Q: The target is the YmfL family putative regulatory protein from Pseudomonadaceae.

Target sequence: MNHAILDTRKKVMSKVCTSFAGGIECAATFLGYERAKQLENRVYGSAGSAPMADSEIHALEQVQGTYHLPEYICAMYGGVFVRLPEGVADNVDLHSLSIQAAARRGKVDMLIAAALADGEIDAKEAEEIMAVHRKHVAARHEEVSATIALYAKRA

Starting minibinder: MKFFSEEYVKITRILNKIFDKAEKKGDEDLMREIIKIFRDLAKIFKKLVKDSDDDDDDNKDFKNRSKFFKYYAKYLEEILEEFEKKQ

Structure prediction before any mutation:
Amino acid sequence: MNHAILDTRKKVMSKVCTSFAGGIECAATFLGYERAKQLENRVYGSAGSAPMADSEIHALEQVQGTYHLPEYICAMYGGVFVRLPEGVADNVDLHSLSIQAAARRGKVDMLIAAALADGEIDAKEAEEIMAVHRKHVAARHEEVSATIALYAKRA
Amino acid sequence: MKFFSEEYVKITRILNKIFDKAEKKGDEDLMREIIKIFRDLAKIFKKLVKDSDDDDDDNKDFKNRSKFFKYYAKYLEEILEEFEKKQ
């Protein structure tokens, strides 16, 4: 997913609410507000309103499948949010997971090599590299987690 | 801190994803079925409001769910109408 990480809570709240299917009116109704203006006041701090709670932002993001809030928080700490693969189901094919993780690592290396062809990496190239890198980290985590789960000792 | 029902959030997400896939495939019949499901959900929660005590915290939640599902169905109907115009 190639998108800029939002760098303030207000930007996160605004993006999450206005991009919700049906706009801020549907978002406000989903969250139990009687009027969209009530939610809008919390997004922008109008009329002395406190910001939206984390749980409200999270609920909207769960519906839409977005991750603006955790990306913002991780960036505040100088960290990276990496989404784990969906479906922590029975995984019996460790070889396939290993191949997928290795393929993603290889794609990262190729993107770096291509970006360095002229000796510099621009902002667009950097985001492309990081997007694939985050996918590699998620795939490697799935591989490691599945290995641990498969061979864990019983207490 | 306000917590939202996992079922409320999950069913909304799943139905929305199915509608989006139907739209991309041009499956208007499925789009209509998803809209009907949202309307039926609104009716179910409206009935639950009628069957509960007005002072109950669950009653307020049921009212909210009914209102949301009704508004969301209306929003999806507008999308379907625009889709039908474009053929």
């Amino acid at each position: 997913m190639n998108h800029a990480i939002l760098d303030t809570r207000k930007k996160v709240m605004s993006k999450v609410c206005t991009s919700f299917a049906g706009g801020i009116e549907c978002a406000a109704t989903f969250l139990g507000y009687e009027r969209a203006k009530q939610l809008e006041n919390r997004v922008y701090g109008s009329a002395g309103s406190a910001p939206m709670a984390d749980s409200e932002i999270h609920a909207l993001e769960q519906v839409q499948g977005t991750y603006h809030l955790p990306e913002y928080i991780c960036a505040m700490y100088g960290g990276v949010f990496v989404r784990l693969p969906e479906g922590v189901a029975d995984n019996v094919d460790l070889h396939s997971l290993s191949i997928q993780a290795a393929a993603r690592r290889g794609k990262v290396d190729m993107l770096i090599a291509a970006a360095l062809a002229d000796g510099e990496i621009d902002a667009k190239e950097a985001e492309e590299i990081m997007a694939v890198h985050r996918k590699h980290v998620a795939a490697r985590h799935e591989e490691v987690s599945a290995t641990i789960a498969l061979y864990a000792k019983r207490a | 801190m306000k917590f939202f029902s996992e079922e409320y959030v999950k069913i909304t997400r799943i139905l929305n994803k199915i509608f989006d896939k139907a739209e991309k495939k041009g499956d208007e019949d499925l789009m209509r079925e998803i809209i009907k499901i949202f309307r039926d959900l609104a009716k179910i929660f409206k009935k639950l409001v009628k069957d509960s005590d007005d002072d109950d915290d669950d009653n307020k939640d049921f009212k909210n769910r009914s209102k949301f599902f009704k508004y969301y169905a209306k929003y999806l109907e507008e999308i379907l109408e625009e889709f039908e115009k474009k053929q």

A: All structures and effects on binding here are a model's predictions, not measurements.

Q: If you tried M1->L and V9->A in the binder, what would you anticipate for binding?

A: A large predicted decline. Loop residue M1 only grazes target S55, while V9 in helix 1 rests against target F30 and Q62. The mutant cannot be placed reliably. Alanine may be too small, but neither substitution is tested alone.

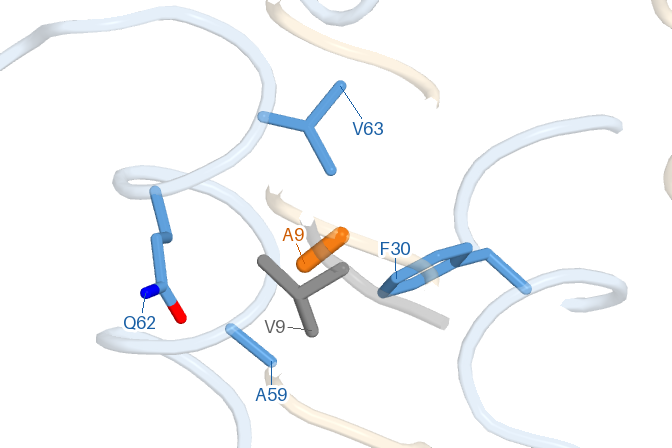
V9->A beside target F30, A59, Q62 and V63, with the old side chain gray, the new one orange and target residues blue. Here and below, any dashes link polar atoms that lie close in one sampled model; some don't hold up in repeat predictions, and the text doesn't count them.

Q: Would you call the F3->Y mutant a stronger or weaker binder?

A: Neither; it is predicted to match the start. Neither ring keeps a steady hold on the target from this loop position, which may explain the tolerance. Binder Y71 loses contact with target T29 at no apparent cost.

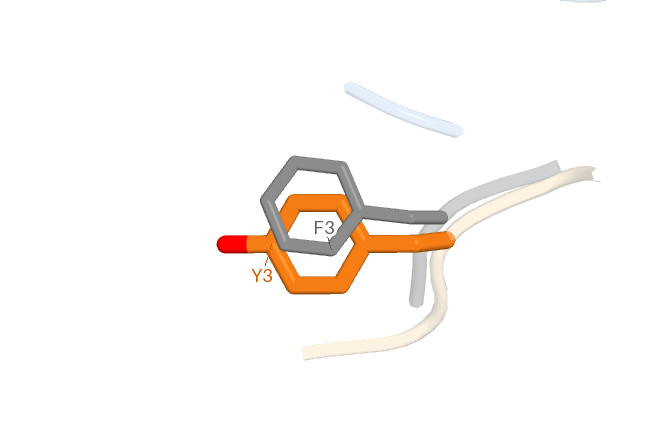
F3->Y, with no target residue near enough to draw.

Q: Does the mutant with V9->I and N16->L retain less affinity than the start?

A: No, it is predicted to hold more, and becomes the best design so far. In helix 1, isoleucine keeps target F30 and Q62 and, with its extra carbon, reaches A59. L16 brushes target Q64, as asparagine does, and also A21. Binder Y72 gains a hydrogen bond to the target's A21 backbone. Either substitution could be responsible.

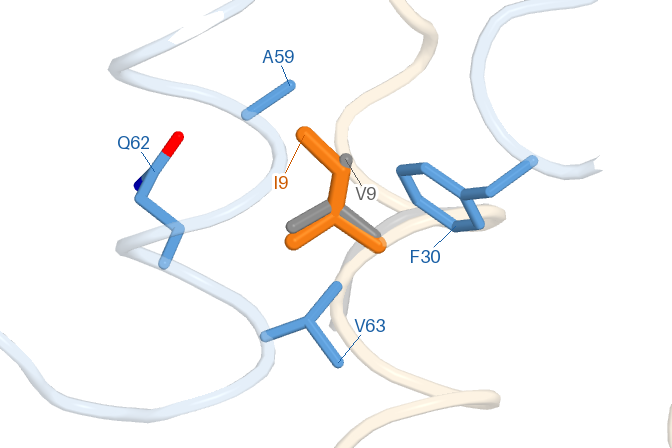
V9->I beside target F30, A59, Q62 and V63.

Q: What would you anticipate from Y8->F on that design?

A: A steep drop in predicted binding. Y8 in helix 1 lies against target F30 and hydrogen-bonds to its backbone. Phenylalanine lacks only the hydroxyl, yet no dependable binding arrangement emerges, suggesting that this bond helps position the helix.

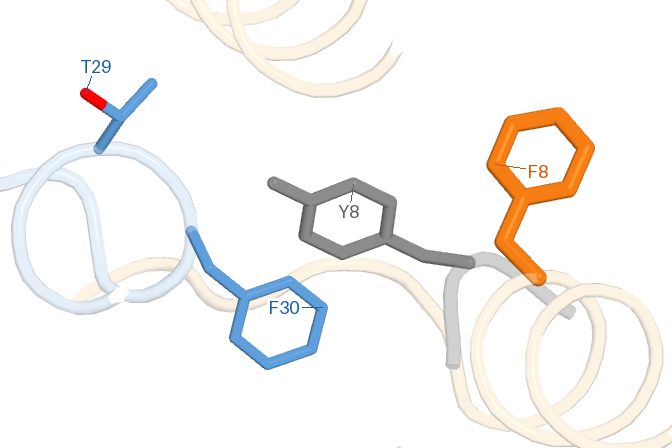
Y8->F beside target T29 and F30.

Q: Would Y71->K make a stronger or weaker binder?

A: Stronger, by prediction, and it is carried forward. The tyrosine in helix 3 sits against target E25, C26 and T29. Lysine's long chain preserves the last two contacts while its charged tip forms a salt bridge with E25, probably a better match for that acidic spot.

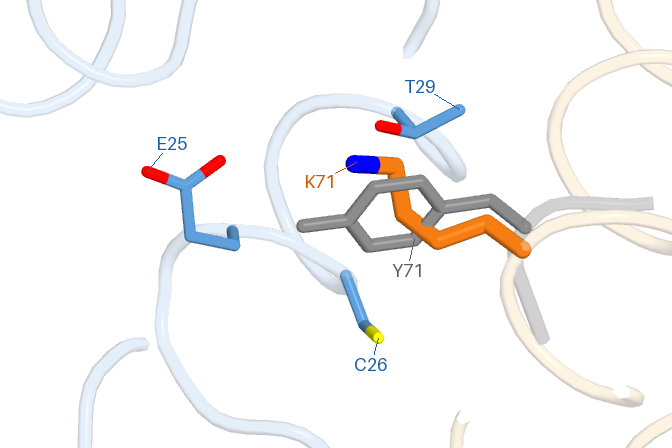
Y71->K beside target E25, C26 and T29.

Q: Does T12->F with F68->Y retain less affinity than the best design so far?

A: Yes, far less is expected. T12 in helix 1 meets target F30 and V63, and F68 in helix 3 nestles among target F20, C26, T29 and F30. Either larger side chain might crowd this patch, but there is no trustworthy modelled complex to show it.

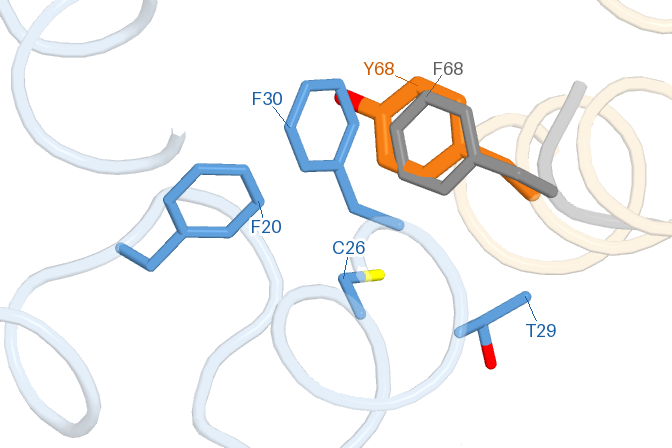
F68->Y beside target F20, C26, T29 and F30.

Q: What outcome would you expect from F68->D and Y75->F?

A: A large computed decline, with the binder's placement uncertain. Aspartate puts a charge where F68 meets a mostly nonpolar patch. Further along helix 3, Y75 covers target A21 and G22 and hydrogen-bonds to the G22 backbone, which a phenylalanine side chain cannot do. Both could contribute.

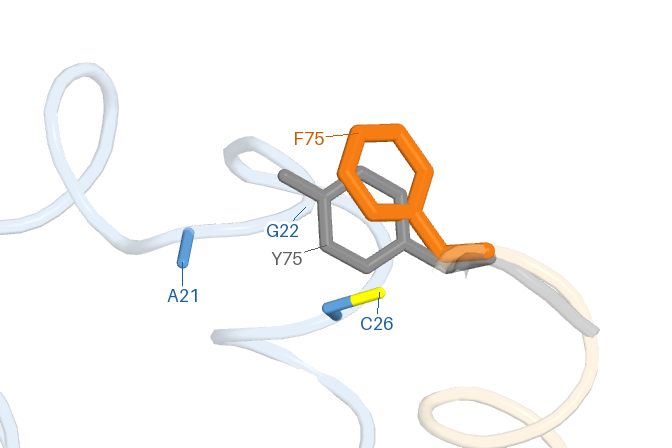
Y75->F, laid onto the earlier design's pose, beside target A21, G22 and C26.

Q: With K2->G and K71->Y, is the binder stronger or weaker?

A: Much weaker, as modelled. Loop residue K2 hydrogen-bonds to target L31 and S55 and pairs with E56, whereas glycine merely skims S55. Y71 trades the salt bridge to target E25 for a hydrogen bond and packing, and binder F68 loses target F20. Undoing the favorable lysine at 71 probably explains part of the drop.

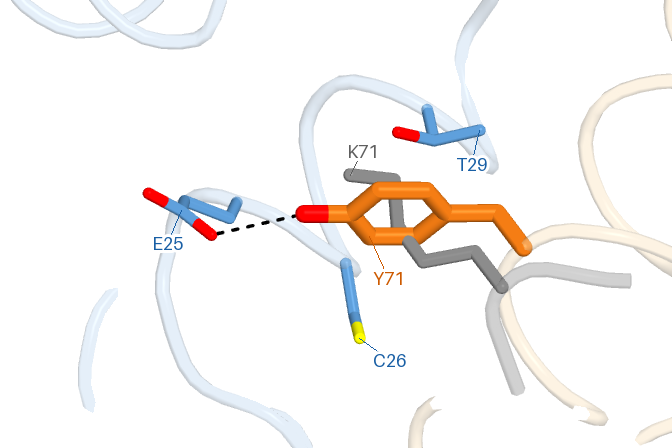
K71->Y beside target E25, C26 and T29.

Q: Does the Y75->H mutant retain less affinity?

A: Yes, less is predicted. Histidine keeps the hydrogen bond to the target's G22 backbone but touches target C26 in place of A21. Binder K2 and Y72 also lose target E56 and F20, respectively. The smaller, more polar ring may cover this surface less well.

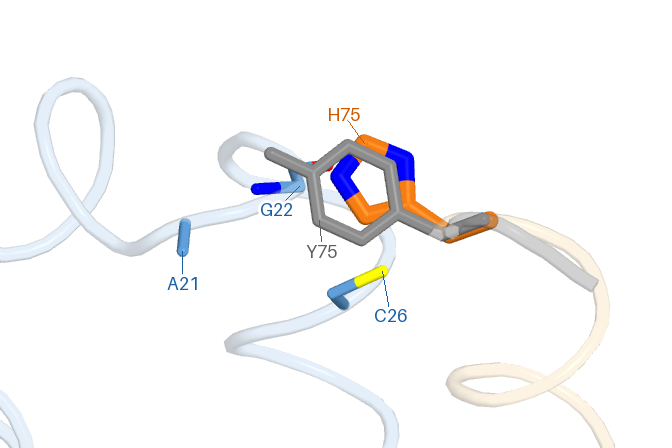
Y75->H beside target A21, G22 and C26.

Q: If you tried N64->F and F68->M, what would you anticipate?

A: A sharp decline in modelled binding. N64 in helix 3 touches target G32 and hydrogen-bonds to the backbone of T29 and F30, while phenylalanine hardly reaches F30. M68 keeps only a faint touch on target T29. Binder F4, T12 and K71 lose contacts too, suggesting that the pair loosens the whole interface.

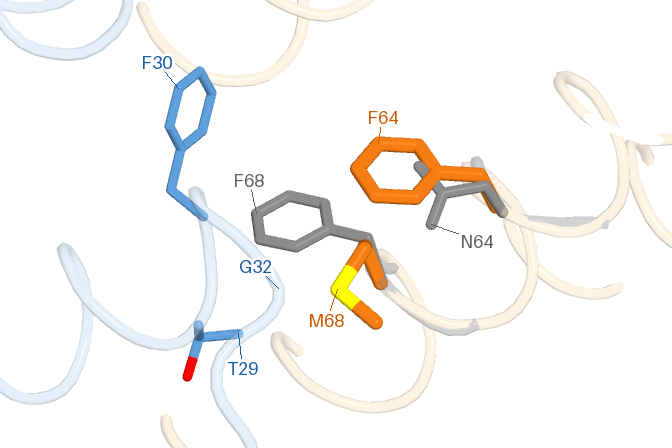
F68->M and N64->F beside target T29, F30 and G32, with the old binder laid onto the new pose.

Q: Would you call Y8->K stronger or weaker?

A: Far weaker in the prediction. Lysine still touches target F30 and bonds to its backbone, while binder T12 loses F30 and binder I9 gains target V63. These shifts hardly explain so large a drop. Taken with Y8->F, it suggests that both ring and hydroxyl matter.

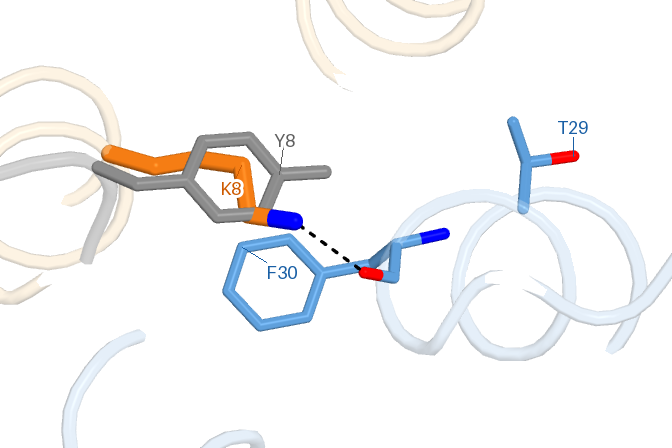
Y8->K beside target T29 and F30.

Q: Does F4->L with Y75->K retain less affinity?

A: Yes, much less is predicted. Loop residue F4 spans target L31, S55, E56 and A59, but leucine reaches only F30 and L31. K75 still touches target G22 but loses the hydrogen bond and the A21 contact. Binder K2 lets go of target S55 and E56, though binder K71 gains a bond to target T29. Either lost ring may matter.

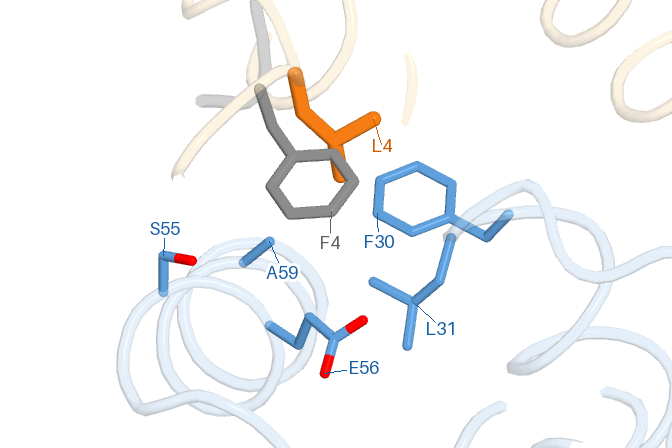
F4->L beside target F30, L31, S55, E56 and A59.

Q: What would T12->V and F68->Y do to binding?

A: A large decline is expected. Valine, although close to threonine in size, scarcely meets target F30 and V63. Y68 keeps only target F30, and binder Y8 loses its hydrogen bond. Perhaps the added hydroxyl fits the nonpolar patch poorly, but both F68->Y mutants also change position 12.

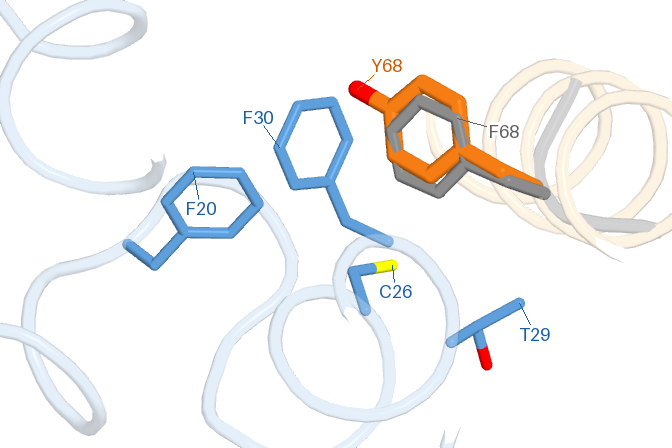
F68->Y beside target F20, C26, T29 and F30.

Q: Would F4->Y and I9->V give a stronger or weaker binder?

A: Neither; predicted binding is comparable, so F4 and I9 stay. Y4 keeps most of the ring's contacts and adds a hydrogen bond to the target's L31 backbone, while V9 gives up target A59. The effects may cancel, or both may be small.

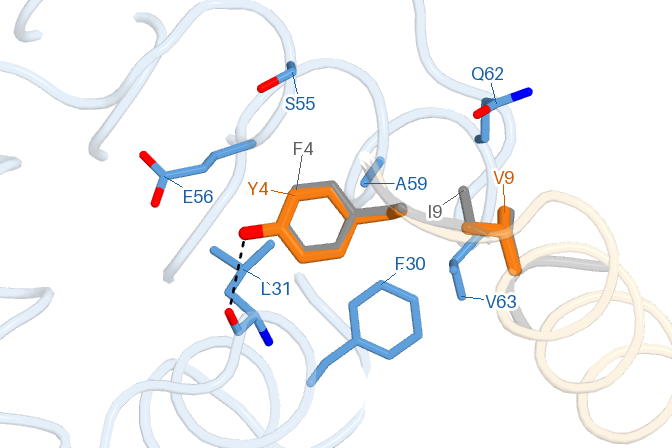
F4->Y and I9->V beside target F30, L31, S55, E56, A59, Q62 and V63.

Q: Does K2->V retain less affinity than the best design so far?

A: No, about the same is predicted, and K2 stays. Valine loses the links to target L31 and E56 but keeps the hydrogen bond from its own backbone to target S55. Lysine's charge therefore seems dispensable here.

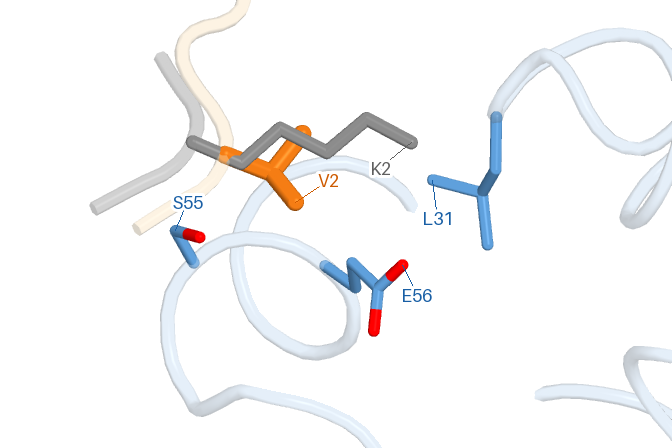
K2->V beside target L31, S55 and E56.

Q: What would you anticipate from T12->L and K71->W?

A: A large fall in predicted binding. L12 loses target F30 and only brushes V63. Tryptophan lies against target E25 and C26 but cannot form the salt bridge. Contacts shift elsewhere too, with binder K2 and F4 both losing target S55, so the added bulk may alter how the binder sits.

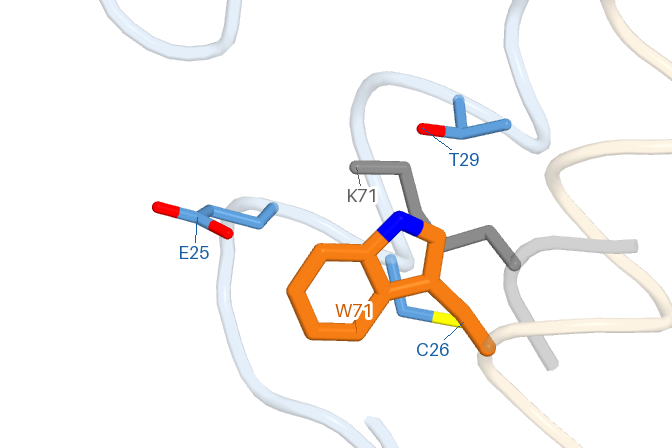
K71->W beside target E25, C26 and T29.

Q: With N64->V and Y72->I, would you call the binder stronger or weaker?

A: Stronger, by prediction, and both helix 3 substitutions are kept. V64 stays against target G32 without asparagine's hydrogen bonds. I72 keeps target A21 and C26 but loses F20 and the bond to the A21 backbone. Binder K2, K67 and Y75 each lose an interaction too, so the contacts do not explain the gain.

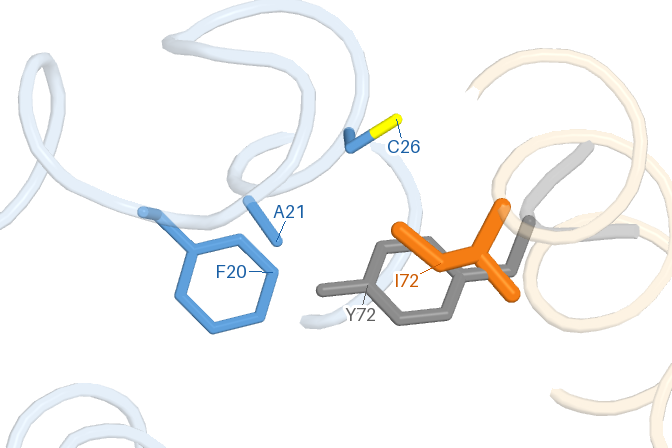
Y72->I beside target F20, A21 and C26.

Q: Which design is best overall?

A: The one carrying V9->I, N16->L, N64->V, Y71->K and Y72->I. It is predicted to bind far better than the start, with a confidently modelled interface.

Final sequence: MKFFSEEYIKITRILLKIFDKAEKKGDEDLMREIIKIFRDLAKIFKKLVKDSDDDDDDNKDFKVRSKFFKKIAKYLEEILEEFEKKQ

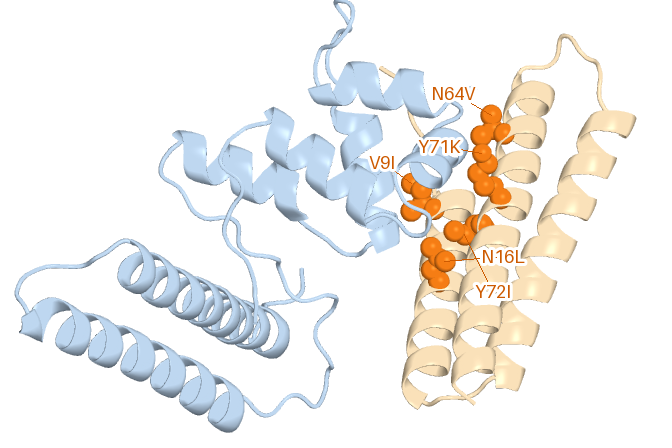
The final complex, with the target pale blue, the binder pale orange and side chains that differ from the start as orange spheres.

Q: What does this target want from a binder?

A: The predictions favor a largely nonpolar surface built around target F30. On the binder, that means tyrosine at 8 for its ring and hydrogen bond, compact threonine at 12, and phenylalanine at 68 against target F20, C26, T29 and F30.

Around that core, they favor an aromatic ring at 4 near target L31 and A59, lysine at 71 opposite target E25, and tyrosine at 75 over target A21 and G22. Aliphatic side chains suit binder positions 9, 16, 64 and 72, although that evidence comes from paired substitutions. Position 2 tolerates valine, and position 3 tyrosine.

The predictions argue against removing either the ring or the hydroxyl at binder position 8, and against histidine at 75. With less certainty about individual causes, they also disfavor replacing T12 or F68, shrinking position 9 to alanine, and using glycine at 2 or leucine at 4.